# Reading a minibinder's interface with a phosphopantetheine binding protein

The target, a phosphopantetheine binding protein from Burkholderia: MTERKQMTEKLAAELARLLDVEQLDTNATIAGMGWDSMMLVELAIAAEVVYERRIDLEKLQVDFDMKLGDIFNKVDELMRETEPAGPVAE

The starting design, an 88-residue minibinder: SPRARRIMSQYKRLARAIRRVRDEGIDISAELIEILLEIGEELKEDLEELEKEGEGSEEVQEALKESDDYMAFLEKALKEQKKREAAQ

Predicted starting complex, target first:
């Protein structure tokens, strides 16, 4: 969980950087944020930067009622699934 | 106008993303580059409509000029990334 928390915090920071905002509300839903296809692309770019590998957008399924924090967790699960993460760090 | 402000706001988001990819040398997938191109072409059409409707402010005209450079960069990046992915 510490590695997931570290990576999802980096993902949140990178996405905030791309959106030019100080901080993201991880409890906000996609519907409440007014997400569009550009924001999905911005999330995908942030993920590829943080994880240093490609995201398979076809496997990333996002619903309007999902919280942003849950989306970050889903991205982390997807990125670990598609690339070897190696042994548990430490 | 509200429409012009919305289009310019969306363009600025696209331009920011493209500048980051270009300036930081971010290696993004061909799929993401294609999506950026699709969004960029749609926004270019919107900007051109603003000009035709007499809303071609200096900011809109500069965006149109910038968008040509961004699209050219993305098209080159797409060709290069597709070549890399085919070699994998």
């Amino acid at each position: 969980m510490t590695e997931r928390k570290q990576m999802t915090e980096k993902l949140a920071a990178e996405l905030a950087r791309l959106l030019d905002v100080e901080q993201l509300d991880t409890n906000a839903t996609i519907a409440g944020m007014g997400w569009d296809s550009m924001m999905l692309v911005e999330l995908a770019i942030a993920a590829e930067v943080v994880y240093e590998r490609r995201i398979d957008l076809e496997k990333l399924q996002v619903d309007f009622d999902m919280k942003l924090g849950d989306i970050f967790n889903k991205v982390d699960e997807l990125m670990r699934e598609t690339e070897p993460a190696g042994p548990v760090a430490e | 106008s509200p429409r012009a402000r919305r289009i310019m706001s969306q363009y600025k988001r696209l331009a920011r993303a493209i500048r980051r990819v270009r300036d930081e040398g971010i290696d993004i997938s061909a799929e993401l580059i294609e999506i950026l191109l699709e969004i960029g072409e749609e926004l270019k059409e919107d900007l051109e409509e603003l000009e035709k409707e007499g809303e071609g402010s200096e900011e809109v005209q500069e965006a149109l000029k910038e968008s040509d450079d961004y699209m050219a960069f993305l098209e080159k990046a797409l060709k290069e990334q597709k070549k890399r992915e085919a070699a994998q």

The site is mostly helical. The target offers a hydrophobic surface formed by M38, V41, A44, I45 and V49, with L18 and L19 nearby and the charged R17, D20, D36, E42, E48 and R54 around it. The binder meets it with helix 1, helix 2, the loop between them and the end of helix 3.

All structures and binding outcomes here come from computation rather than measurement. Each step edits the incumbent, the best design so far, and edits are carried forward only where stated.

## Helix 1 and the loop

What happens with R16G, which removes a side chain from binder helix 1?

Result: The variant is predicted to bind worse. Binder R16 hydrogen-bonds to the backbone of target L18 and rests against target D20, whereas glycine keeps no lasting contact. Those losses probably matter, and glycine may also loosen the helix.

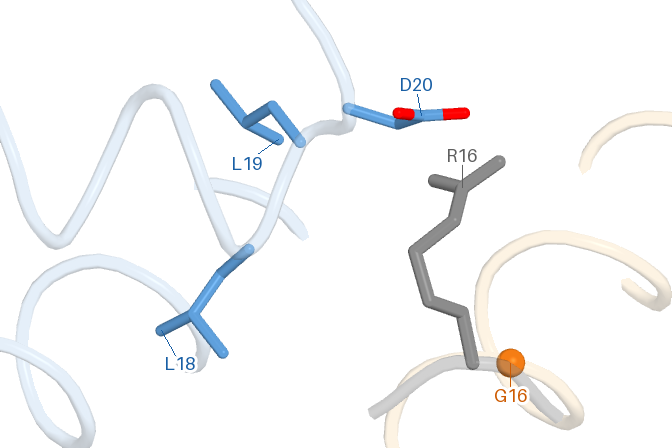
R16G beside target L18, L19 and D20, with the old side chain gray, the new residue orange and target residues blue. Here and below, any dashes link polar atoms that lie close in one sampled model; the text follows the consensus of the predictions, so the two can differ.

How does the binder fare with S29Q in the loop and Q81D in helix 3?

Result: The pair is predicted to be tolerated, without gain. Q29 keeps a hydrogen bond to target E48 and adds one to the backbone of target I55, but loses serine's backbone bond to E48. D81 turns a glancing contact with target R54 into a salt bridge. Binder L36 reaches target M38, while binder L32 leaves target I45 and E48, so gains and losses may cancel.

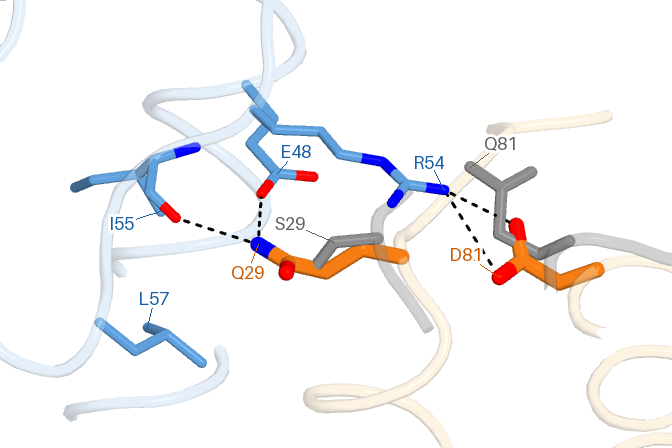
S29Q and Q81D with target E48, R54, I55 and L57.

What does I28H do in the binder's loop?

Result: The edit is predicted to be harmless. Histidine keeps isoleucine's contact with target I45 and also touches and hydrogen-bonds to target E48. Binder V21 gains target I45, but binder L32 loses E48, which may offset the new bond.

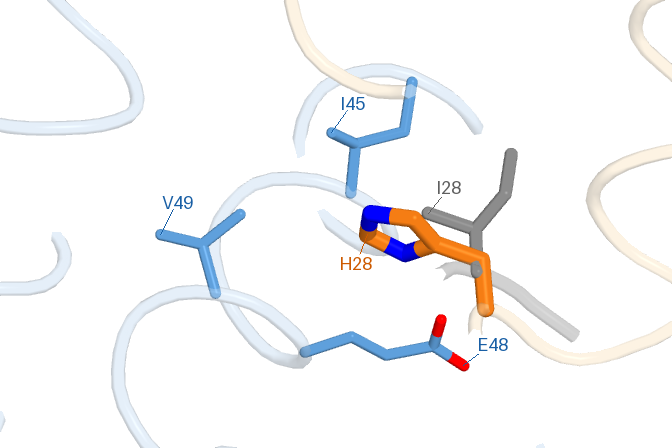
I28H with target I45, E48 and V49.

## The hydrophobic surface and its charged rim

What follows from L32W, a larger side chain on binder helix 2?

Result: The modelled interface deteriorates sharply. Leucine lies against target A44, I45 and E48, while tryptophan meets L40, V41 and L57 instead. Binder R16 also loses target D20, and binder S29 loses its backbone bond to E48. The ring seems too bulky for leucine's place, shifting the binder.

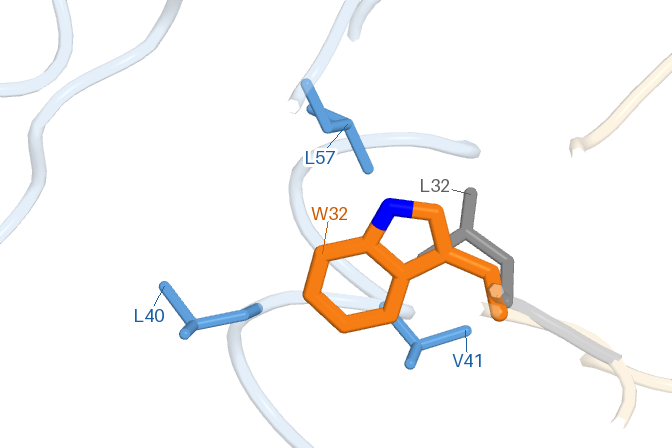
L32W with target L40, V41 and L57, the old binder superimposed on the new pose.

How do R20Q in helix 1 and S29P in the loop compare with the incumbent?

Result: Predicted binding is about the same. Binder R20 touches target L18 and bonds to the backbone of target R17, close to that residue's positive charge. The neutral Q20 hydrogen-bonds to target E14 and R17 and meets I45 and V49. Proline gives up serine's bonds to target E48. Elsewhere, binder V21 and L36 gain hydrophobic contacts, binder L32 loses target I45 and E48, and binder E24 loses its salt bridge to R17.

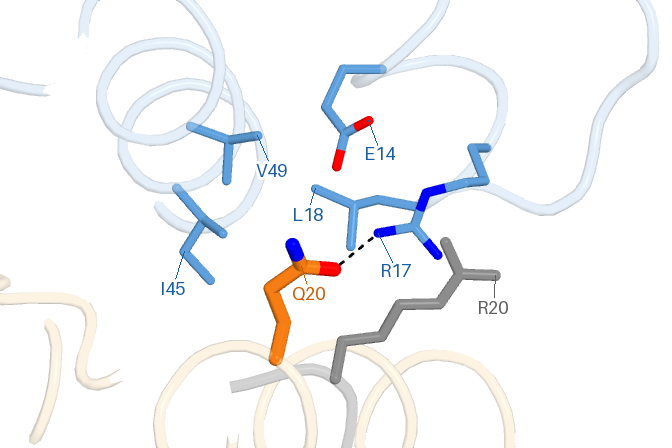
R20Q with target E14, R17, L18, I45 and V49.

What if R13L puts a hydrophobic side chain on binder helix 1?

Result: The edit is predicted to be damaging. Arginine forms salt bridges with target D36 and E42 and lies against M38. Leucine keeps M38 and adds target W35 but cannot pair with the acids, and binder I35 loses target V41. The added packing apparently does not repay these losses.

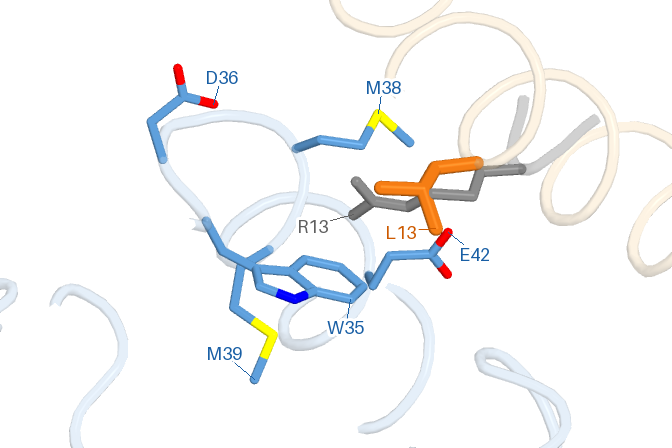
R13L with target W35, D36, M38, M39 and E42.

What is the effect of R20Q together with E24K, both on helix 1?

Result: This variant is predicted to bind worse. Q20 retains only the contact with target L18. Binder E24 had a salt bridge to target R17, and lysine sets a positive charge there instead. Repulsion is a plausible cause, though this step does not separate the edits.

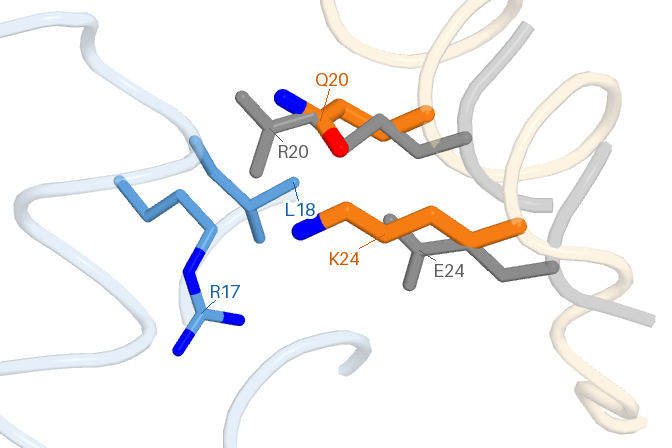
R20Q and E24K with target R17 and L18.

Does L36I, a change of branching on binder helix 2, make a difference?

Result: It is predicted to be tolerated. Isoleucine keeps leucine's contact with target V41 and adds I45, while binder I35 loses V41. Either aliphatic side chain seems to suit this surface.

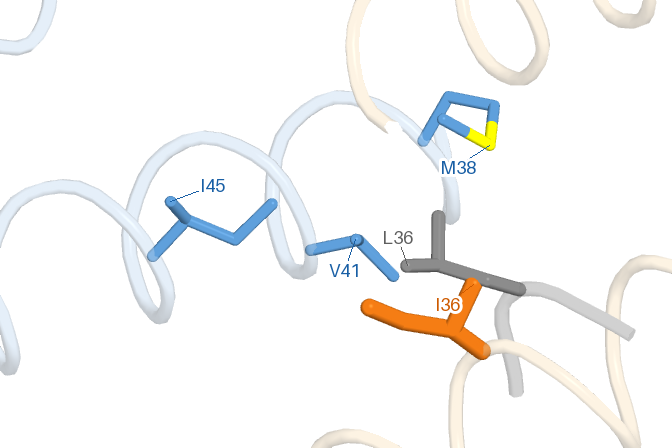
L36I with target M38, V41 and I45.

What happens when R13L and R20Q are combined on helix 1?

Result: The modelled interface deteriorates. L13 touches target M39 in place of arginine's contacts with D36, M38 and E42. Q20 stays against target L18 without the bond to the R17 backbone. Both positions lose polar contacts, and R13L alone is already predicted to be harmful.

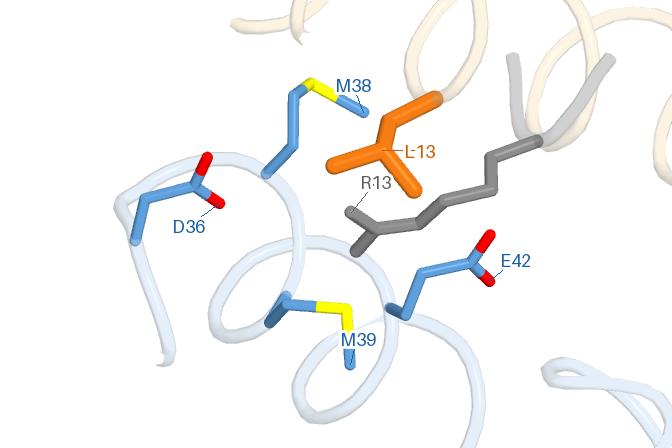
R13L with target D36, M38, M39 and E42.

How does the binder respond to R13N on helix 1 with E31R on helix 2?

Result: The pair is predicted to be advantageous, and both edits enter the incumbent. N13 gives up the salt bridges and only grazes target M39 and E42, while binder position 31 has no stable contact before or after. Binder L36 gains target M38, and binder R16 loses target D20. These contacts do not explain the gain, and neither edit can be credited alone.

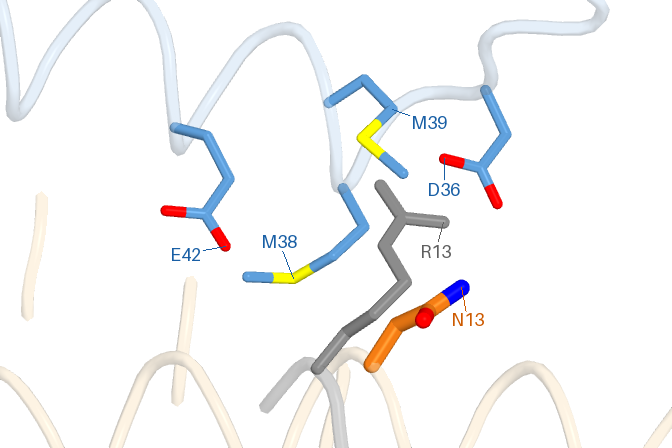
R13N with target D36, M38, M39 and E42.

What follows from L32A, a smaller side chain on binder helix 2?

Result: The edit is predicted to be severely damaging. Leucine covers target A44, I45 and E48, but with alanine the binder cannot be placed reliably. Together with L32W, this suggests a need for a hydrophobic side chain of about leucine's size.

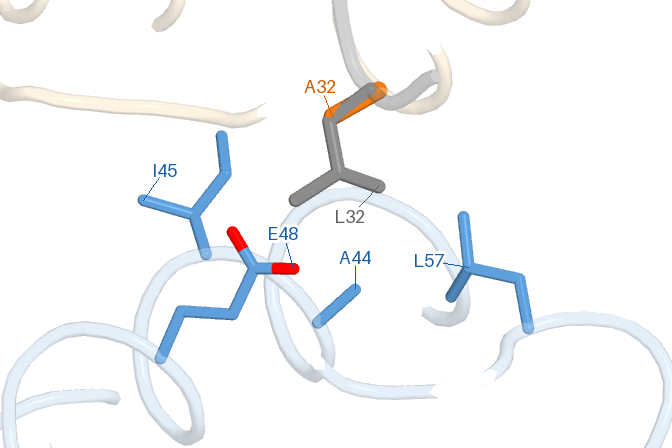
L32A with target A44, I45, E48 and L57.

What does the helix 1 charge reversal E24K do alone?

Result: The variant is predicted to bind far worse. The salt bridge to target R17 disappears, lysine finds no lasting partner, and binder R20 loses its bond to the R17 backbone. The acid probably helps hold this end of the helix against the target.

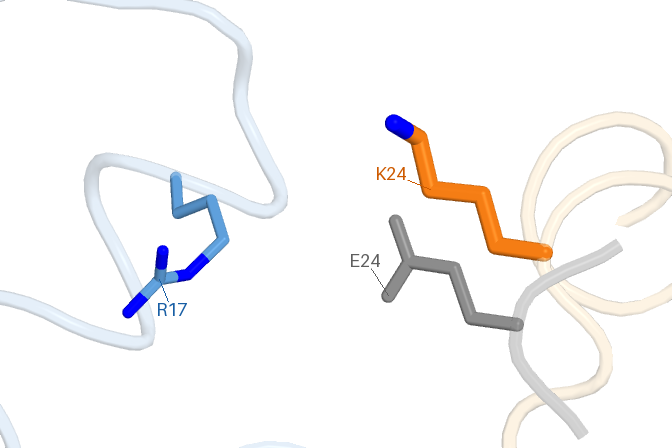
E24K with target R17.

How do R16M on helix 1 and E85P on helix 3 fare together?

Result: They are predicted to be very harmful. In this incumbent, binder R16 rests on target L19, and methionine meets D20 instead. Proline loses the salt bridge from binder E85 to target R54 and may distort the helix. Either edit, or both, could be responsible.

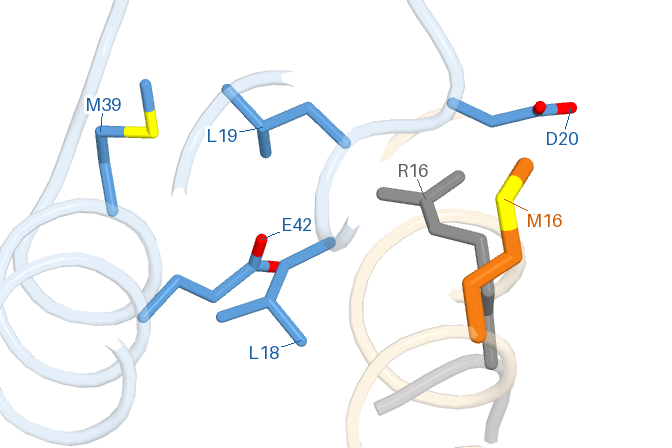
R16M with target L18, L19, D20, M39 and E42.

## The loop and its neighbours

What happens when S29G removes a side chain from the binder's loop?

Result: The modelled interface improves, and G29 joins the incumbent. Glycine keeps the backbone hydrogen bond to target E48 but gives up serine's side-chain bond to it and the contact with target R54. Lost contacts do not explain a gain, but glycine's backbone freedom may let the loop turn with less strain.

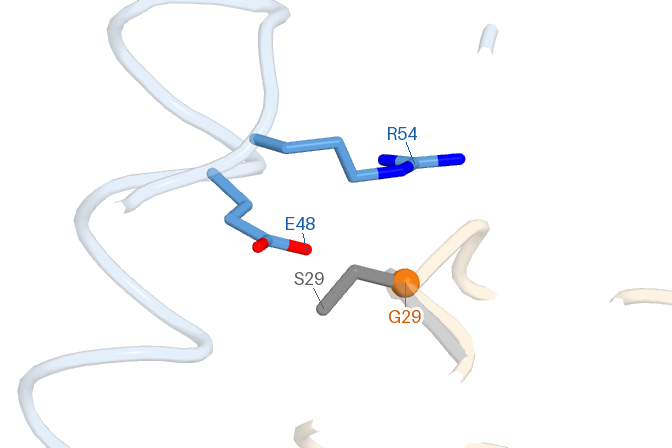
S29G with target E48 and R54.

What does I26P do earlier in the same loop?

Result: It is predicted to be helpful and is carried forward. Isoleucine by now only brushes target R17, L18, I45 and V49, and proline brushes V49 alone. Salt bridges from binder R16 to target E42 and from binder R20 to target D20 are lost. The benefit may therefore come from proline fixing the loop's shape.

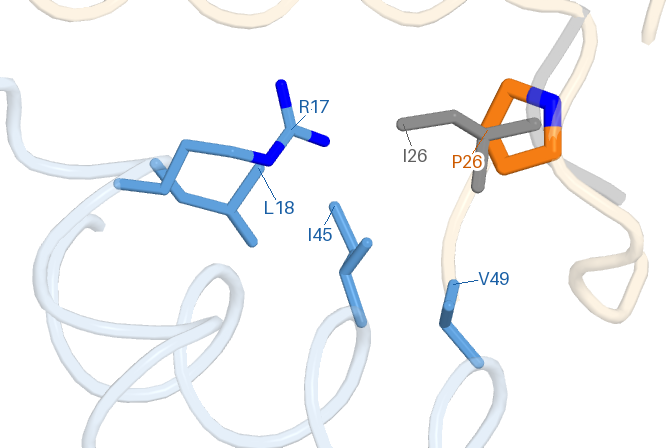
I26P with target R17, L18, I45 and V49.

What if R20W places an aromatic ring on binder helix 1?

Result: The variant is predicted to bind worse. Tryptophan keeps target L18 and adds E14 and I45, but loses the hydrogen bond to the target R17 backbone. Extra packing and relief from the nearby like charge appear not to replace that bond.

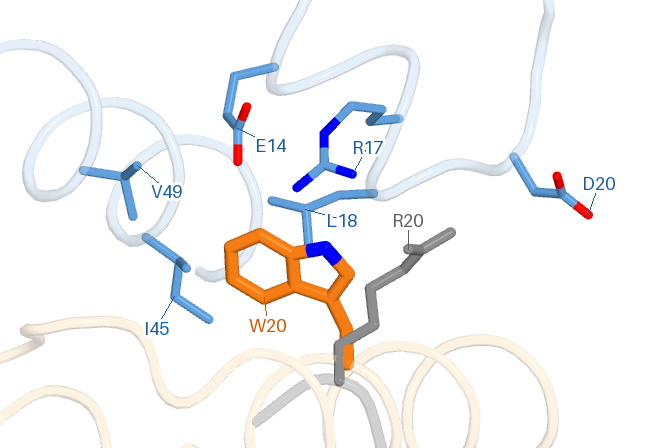
R20W with target E14, R17, L18, D20, I45 and V49.

How does I28H fare in a loop that now holds P26 and G29?

Result: Here it is predicted to be strongly damaging. Histidine again keeps target I45 and bonds to E48, and binder L32 again loses E48. This time binder D27 also loses its backbone bond and salt bridge to target R54, and binder E24 approaches the like-charged target E14, although binder P26 and E85 gain some packing. The edited loop may be less able to accommodate histidine than the starting one.

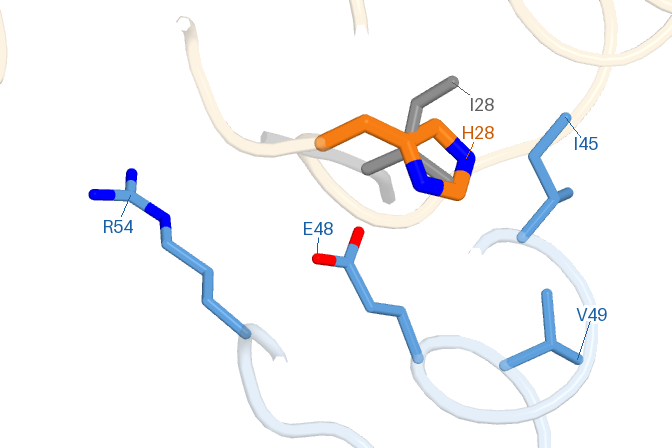
I28H with target I45, E48, V49 and R54.

What about I28M, which keeps this loop position hydrophobic?

Result: The modelled interface deteriorates greatly. Methionine touches target I45 as isoleucine does, but binder D27 loses its backbone bond to target R54 and meets V49. Binder R20 leaves target R17 for the L18 backbone and E42. Isoleucine's branched shape may be what keeps these neighbours in place.

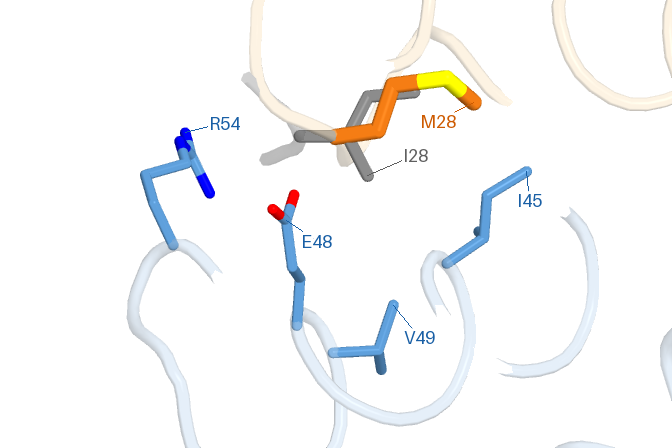
I28M with target I45, E48, V49 and R54.

## The whole interface

The best design carries R13N, I26P, S29G and E31R, and is predicted to bind far better than the start, with a confidently modelled interface.

Its sequence: SPRARRIMSQYKNLARAIRRVRDEGPDIGARLIEILLEIGEELKEDLEELEKEGEGSEEVQEALKESDDYMAFLEKALKEQKKREAAQ

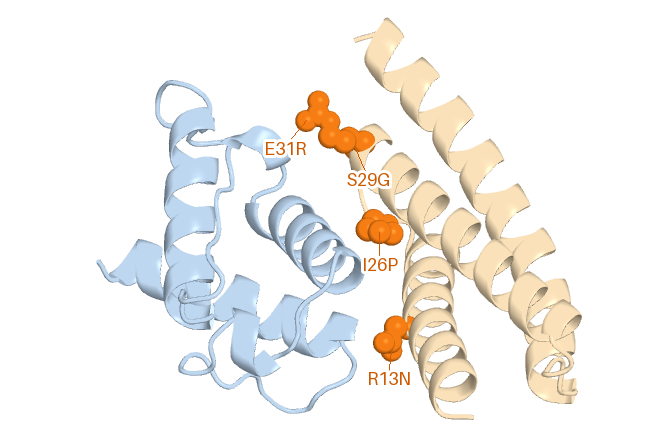
The final complex, with the target pale blue, the binder pale orange and side chains that differ from the start as orange spheres.

The predictions favor a hydrophobic centre of well-fitted aliphatic side chains. Binder L32 sits on target A44, I45 and E48, and binder I28 on I45. Binder L14, L36 and I39 surround target M38, and binder I35 covers target V41. Isoleucine also serves at binder position 36.

At the rim, they favor an acid at binder position 24 facing target R17, and arginines at 16 and 20 bonding to the target backbone at L18 and R17. Binder D27 and E85 pair with target R54, though neither is tested alone. In the loop they prefer proline at 26 and glycine at 29, whose backbone bonds to target E48. Binder N13 and R31 are supported only as a pair.

The predictions argue against a much larger or smaller residue at binder position 32, lysine at 24, glycine at 16, leucine at 13, tryptophan at 20, and R16M combined with E85P. Once the loop holds P26 and G29, they also disfavor histidine or methionine at 28, even though both still reach target I45.